# Fitting an antibody to a charged surface on DddL

How does an antibody grip a surface where positive and negative charges lie side by side? That is the problem posed by this site on DddL, a putative dimethylsulfoniopropionate lyase from Cereibacter sphaeroides. A helical stretch carries several basic side chains and a small hydrophobic patch, while nearby loops mix lysine and arginine with aspartate and glutamate. Covering such groups strips away their water, so the binder has to offer something in return.

The target sequence is: MHSLSERVEQLRLNDCPDWLYLLHEFDALYRQGSDGGSRPIRTHRKRVRDSLALIVEANPAVNDRPPEVKPVTAHLGRALDLGERGAVQGMSRALARVAGRLTWEYGYEKVPKALARKYAYCEILGPRGPICAERLILGFVLFAPSTTYPQHSHKDIEESYISVAGAWSENDAAVHAPGSLILNRPGLEHRITTGDLSPCLLAYAWTGSEERLNQPGMKLSSPRKARIEKGI

The starting antibody Fv is: VH: EVQLVQSGAEVKKPGESLKISCKASGYSFTSYWINWVRQMPGKGLEWMGRIYPGDSDTNYAGKFKDQVTISADKSISTAYLQWSSLKASDTAMYYCARLYDNWNYFDYWGQGTLVTVSS VL: DIQMTQSPSSLSASVGDRVTITCRASQDIWYYLNWYQQKPGKAPKLLIYDASNLETGVPSRFSGSGSGTDFTFTISSLQPEDIATYYCQQYDNRPWTFGQGTKVEIK

Every structure here is computed, and every verdict on binding rests on a prediction about the interface, with nothing measured. H: and L: mark the antibody's heavy and light chains, and residues without a prefix belong to the target. Numbering runs sequentially along each chain. Each round mutates the incumbent, the best design so far.

## Round 1

True or false: relative to the starting design, L:W30L would favor binding. False; it is predicted to disfavor binding strongly.

In CDR-L1, L:W30 lies against S51, L54, I55 and R135. With leucine there, the antibody cannot be placed reliably on the target. The smaller side chain probably cannot cover this partly hydrophobic patch as the broad indole ring does. The starting design stays.

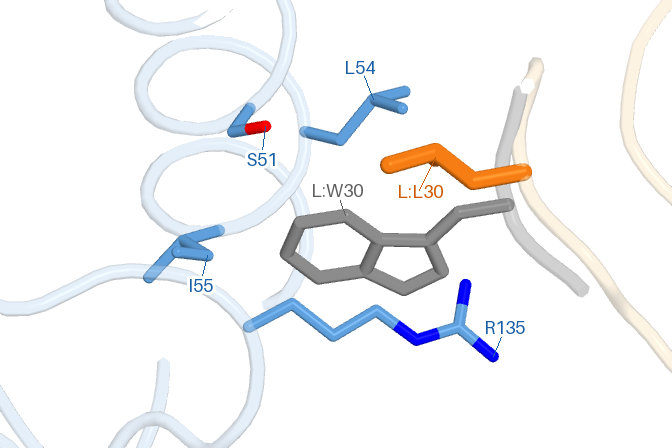
L:W30L is shown with the old side chain in gray, the new one in orange, and target residues S51, L54, I55 and R135 in blue. Each close-up shows one of several predicted models, with close polar atoms joined by dashes; the text goes by what most predictions agree on, which may be fewer bonds.

## Round 2

Is the antibody a worse binder after H:N102D/H:N104S than the incumbent is? Yes, it is predicted to bind worse.

Both positions are in CDR-H3. H:N102 hydrogen-bonds to the K155 backbone, whereas aspartate bonds to the D156 backbone, and H:W33 loses its own bond to D156. H:S104 replaces packing against R47 with a hydrogen bond. An added negative charge beside D156 is a plausible liability, and the pair is dropped.

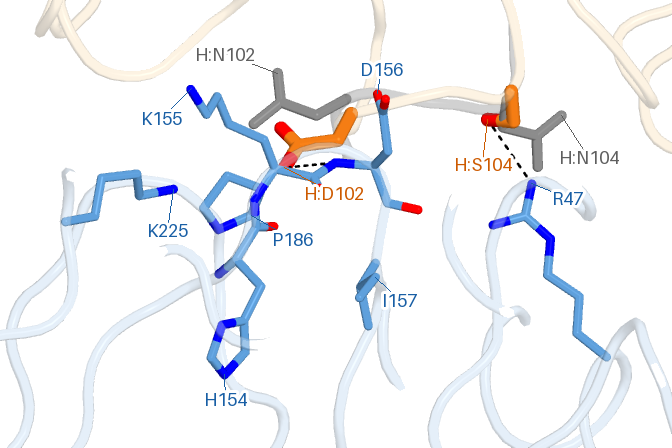
H:N102D/H:N104S is shown with R47, K155, D156 and P186.

## Round 3

Would the H:N102A/H:N104S variant be a stronger or a weaker candidate for binding? Stronger, the prediction suggests.

H:A102 gives up the bond to the K155 backbone and nestles against D156 and I157, while H:S104 again bonds to R47. Only H:102 differs from round 2, so alanine is favored over aspartate, perhaps because it brings no charge to an acidic neighborhood. The serine's own contribution is unknown. This variant becomes the incumbent.

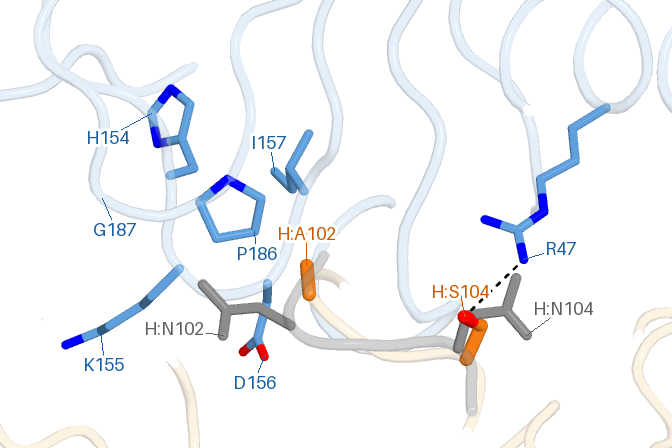
H:N102A/H:N104S is shown with R47, K155, D156 and I157.

## Round 4

Can you tell whether H:Y100D/L:W30I/L:Y31H/L:E55Q improves or worsens binding? It greatly worsens predicted binding.

In the incumbent, H:Y100 of CDR-H3 rests on R185, L:W30 and L:Y31 cover the helix around S51 and L54, and L:E55 of CDR-L2 pairs with R39. The variant has no dependable bound arrangement. Losing aromatic surface and a salt bridge together could explain that, but no single mutation can be blamed, and none is kept.

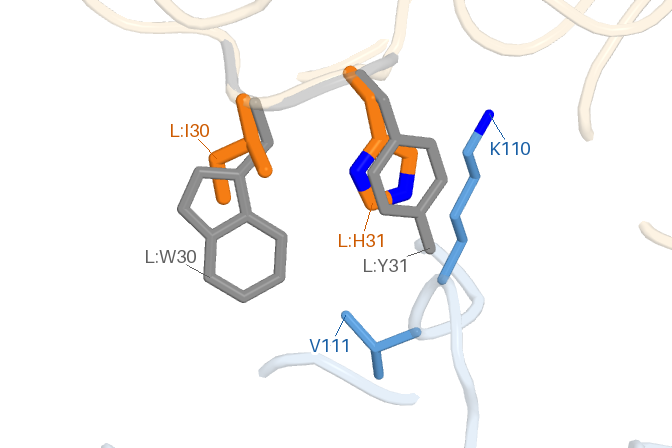
L:W30I/L:Y31H is shown with K110 and V111, with the old binder superimposed on the new pose.

## Round 5

True or false: relative to the incumbent, H:A102Q would favor binding. False; predicted binding is essentially unaffected.

Glutamine keeps alanine's contacts with D156 and I157 and also reaches K155 and P186, while H:D55 stops packing against K155. The position appears to have room for a longer neutral side chain, which points to charge more than size as aspartate's problem. Alanine stays.

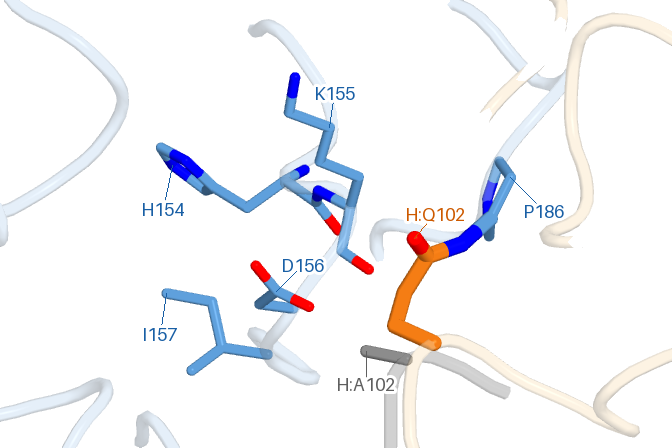
H:A102Q is shown with H154, K155, D156, I157 and P186.

## Round 6

Is the antibody a worse binder after H:R50Y/H:Y100E/H:W103F/H:S104D/L:D92Y? Yes, it is predicted to bind far worse.

These mutations remove the charges that pair H:R50 of CDR-H2 with D156 and L:D92 of CDR-L3 with R135. They also shrink H:W103, which lies across T207, G208 and S209, and replace side chains that meet R185 and R47. No trustworthy pose emerges, so the causes cannot be separated. The incumbent stands.

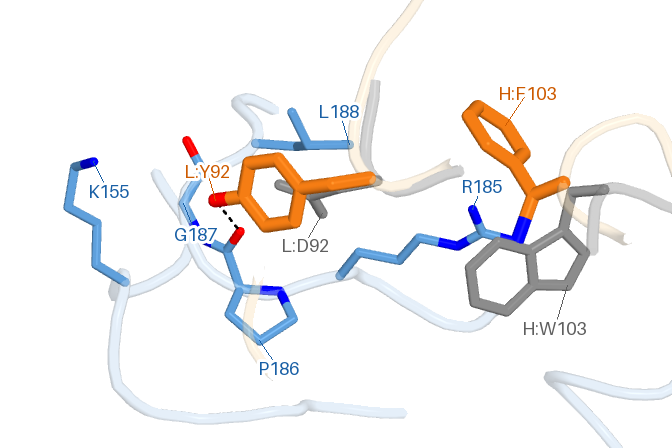
H:W103F/L:D92Y is shown with K155, R185, P186, G187 and L188, with the old binder superimposed on the new pose.

## Round 7

Would H:N59D/H:R98K/H:Y100W/H:A102S/L:S52D make a stronger or a weaker candidate? Stronger, according to the prediction.

H:W100 keeps the backbone hydrogen bond to R185, and its larger ring now reaches R39, P40 and T43. H:S102 bonds to the K155 backbone, and L:D52 in CDR-L2 forms a new salt bridge with K46. Neither H:59 in CDR-H2 nor H:98 in CDR-H3 makes lasting contact before or after. The tryptophan's reach is an appealing explanation, though it is never tested alone. All five mutations carry forward.

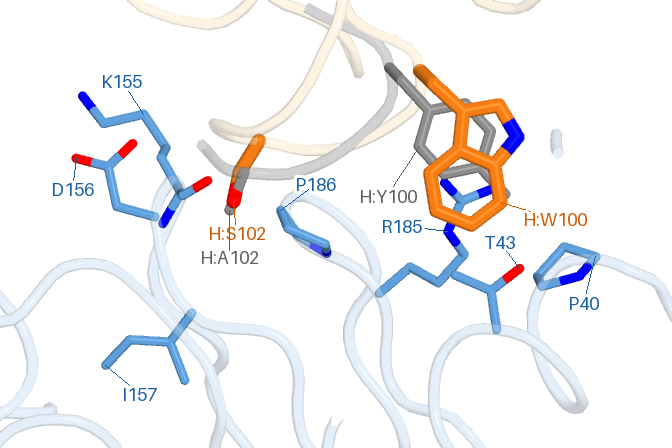
H:Y100W/H:A102S is shown with P40, T43, K155, D156, R185 and P186.

## Round 8

Can you tell whether H:S28Y/H:R50H/H:S104Q/L:D50W improves or worsens binding? It is predicted to worsen it sharply.

In the incumbent, R47 forms a salt bridge with L:D50 of CDR-L2 and a hydrogen bond with H:S104. H:R50 pairs with D156, and H:S28 in CDR-H1 has no consistent partner. The variant's placement is too uncertain to read. Exchanging R47's acidic partner for a bulky ring may be costly, but the other mutations could contribute. The set is discarded.

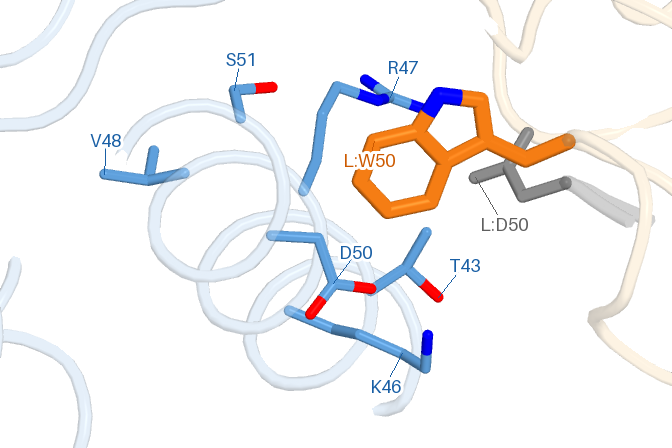
L:D50W is shown with target residues T43, K46, R47, D50 and S51.

## Round 9

True or false: relative to the incumbent, H:Y32D/L:Y49E/L:R94Y would favor binding. False; it is expected to disfavor binding heavily.

In CDR-L3, L:R94 forms a salt bridge with E211, whereas tyrosine only grazes S209 and E211. In CDR-H1, H:Y32D removes a faint contact with R185. The framework mutation L:Y49E turns packing against R39 into a salt bridge, while H:W100 loses touch with that arginine. The new charge pair apparently cannot offset the losses, and the incumbent remains.

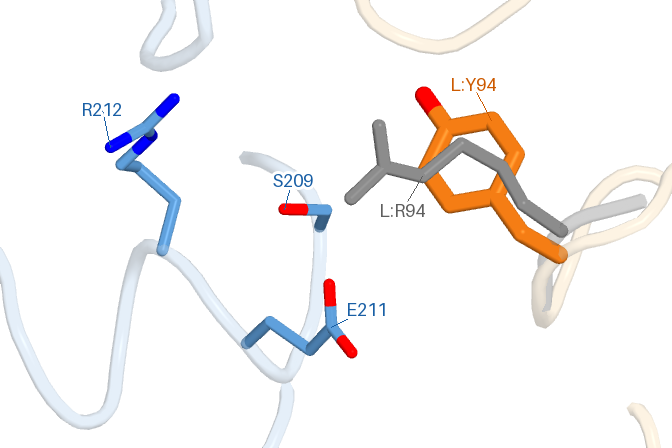
L:R94Y is shown with S209, E211 and R212.

## Round 10

Is the antibody a worse binder after H:R50Y/H:D59N? No, it is predicted to bind about the same.

H:Y50 merely brushes D156, so the salt bridge is gone, but so is the arginine's closeness to the like-charged R212. These effects may cancel. H:59 still has no regular partner, and H:S102 gains a bond to the H154 backbone. The incumbent is retained.

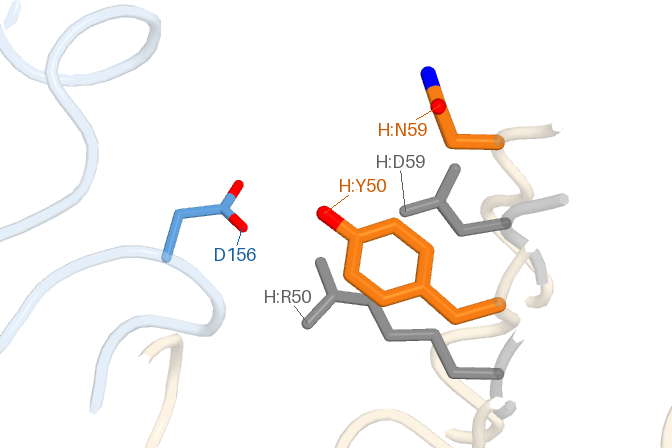
H:R50Y/H:D59N is shown with D156.

## Round 11

Would H:D59N/H:Y105H/H:Y108S/L:D52S/L:N53Y be a stronger or a weaker candidate? Slightly stronger, it seems from the prediction.

In CDR-H3, H:Y105H trades a hydrogen bond to R39 for a glancing contact with R47. In CDR-L2, the mutations give up a salt bridge and a hydrogen bond to K46, leaving L:Y53 skimming R42 and T43. H:59 and H:108 stay out of steady contact. Elsewhere, L:Y49 gains a bond to R39 and H:S102 one to the I157 backbone. These mixed changes do not clearly explain the small gain, but the variant becomes the incumbent.

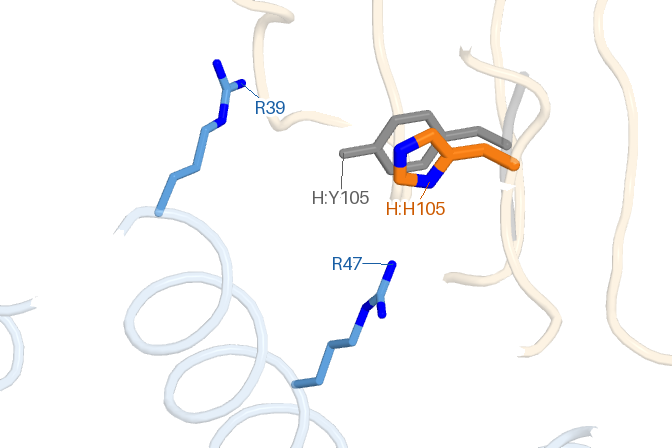
H:Y105H is shown with R39 and R47.

## Round 12

Can you tell whether L:W30M/L:Y31W improves or worsens binding? It worsens predicted binding by a wide margin.

Methionine still meets S51, L54 and R135 but misses I55. Next door, tryptophan loses the tyrosine's hydrogen bonds to S51 and the R47 backbone, along with its packing against R47. This helix seems to need a particular shape and a well-placed hydroxyl as well as hydrophobic cover. Neither mutation is kept.

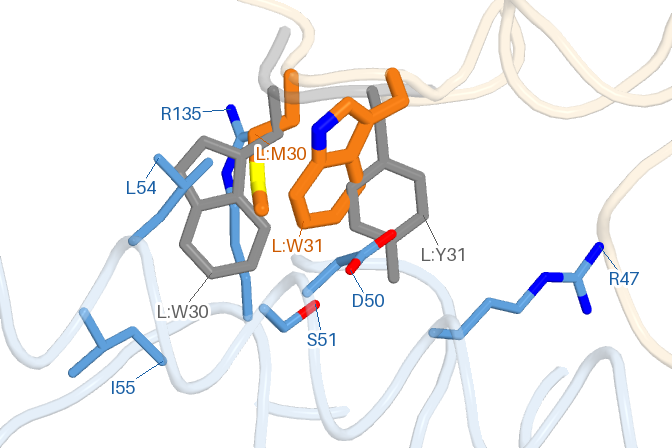
L:W30M/L:Y31W is shown with R47, S51, L54, I55 and R135.

## Round 13

True or false: relative to the incumbent, L:S52D would favor binding. False; computed binding hardly changes.

Serine scarcely reaches K46, and aspartate restores the salt bridge, while H:W33 loses packing against K155 and D156. The charge pair may only repay the cost of shedding water. This also casts doubt on L:S52D as the source of round 7's gain. Serine stays.

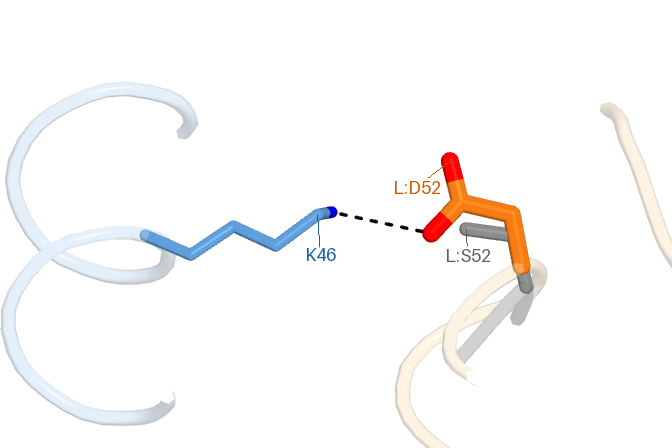
L:S52D is shown with K46.

## Round 14

Is the antibody a worse binder after H:S102A/H:S104T? No, it is predicted to bind slightly better.

H:A102 loses the serine's bonds to the H154 and I157 backbones, but sits against D156, I157 and E158 and bonds to E158 through its own backbone. H:T104 keeps the hydrogen bond to R47 and adds packing, plausibly through its extra methyl group. Either could supply the gain, and both carry forward.

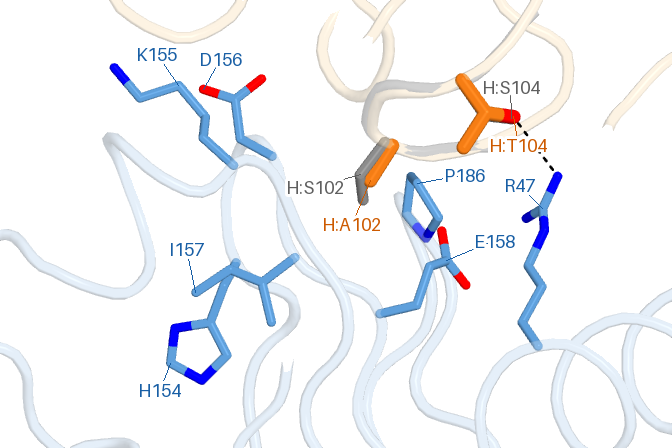
H:S102A/H:S104T is shown with R47, H154, D156, I157 and E158.

## Round 15

Would the L:Y91K variant be a stronger or a weaker candidate? Far weaker, the prediction suggests.

L:Y91 in CDR-L3 makes only slight contact with R47, but lysine puts a positive charge beside that arginine. H:W100 also loses its hold on P40 and T43. Repulsion is the likely cause, so even a marginal contact can be a sensitive position. Tyrosine stays.

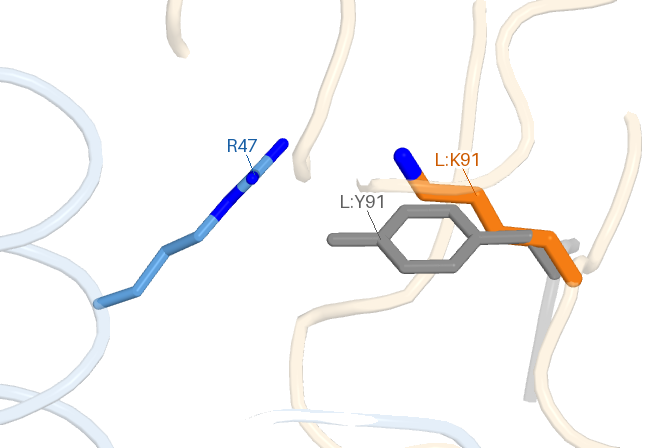
L:Y91K is shown with R47.

## Round 16

Can you tell whether L:Y31W improves or worsens binding? It is predicted to worsen it.

Tryptophan still leans on the target's R47 and D50, but loses packing against S51 and L54 and the tyrosine's hydrogen bonds. That supports a role for the hydroxyl. The larger drop in round 12 hints that L:W30M does further harm, although the incumbents differ. The mutation is dropped.

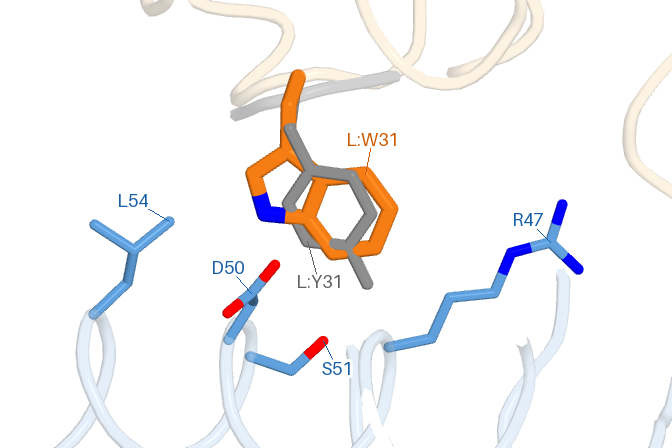
L:Y31W is shown with target residues R47, D50, S51 and L54.

## What the target wants

The best design is the one from round 14, which is predicted to bind far better than the start and has a confidently modelled interface. It carries H:R98K/H:Y100W/H:N102A/H:N104T/H:Y105H/H:Y108S/L:N53Y.

Its sequence is: VH: EVQLVQSGAEVKKPGESLKISCKASGYSFTSYWINWVRQMPGKGLEWMGRIYPGDSDTNYAGKFKDQVTISADKSISTAYLQWSSLKASDTAMYYCAKLWDAWTHFDSWGQGTLVTVSS VL: DIQMTQSPSSLSASVGDRVTITCRASQDIWYYLNWYQQKPGKAPKLLIYDASYLETGVPSRFSGSGSGTDFTFTISSLQPEDIATYYCQQYDNRPWTFGQGTKVEIK

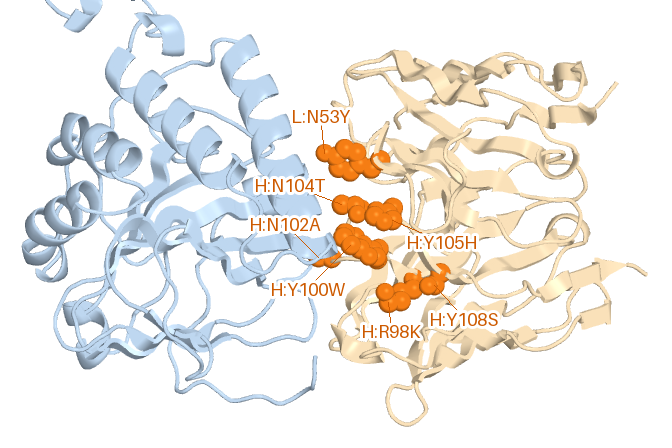
The final complex is shown with the target in pale blue, the binder in pale orange, and side chains that differ from the start as orange spheres.

Along the target's helix, the predictions favor specific aromatics: tryptophan at L:30 over L54 and I55, and tyrosine at L:31 bonding to S51 and the R47 backbone. Single mutations support both choices.

In CDR-H3, they favor an uncharged residue such as alanine at H:102, beside D156 and E158, and a small hydroxyl-bearing residue at H:104, facing R47. H:W100 covers R39, P40 and T43, and H:W103 covers T207 to S209. The evidence at H:100, H:103 and H:104 comes only from combined mutations.

The favored design also matches charges, with L:D50 and H:D101 at R47, L:E55 at R39, L:D92 at R135, H:D55 and H:D57 at K155, and L:R94 at E211. None of these pairs is tested alone, and salt bridges do not always pay: those from H:R50 and L:D52 appear optional. Above all, the predictions favor leaving the CDR-L1 aromatics intact and avoiding like charges at close quarters, whether an acid at H:102 or a base at L:91.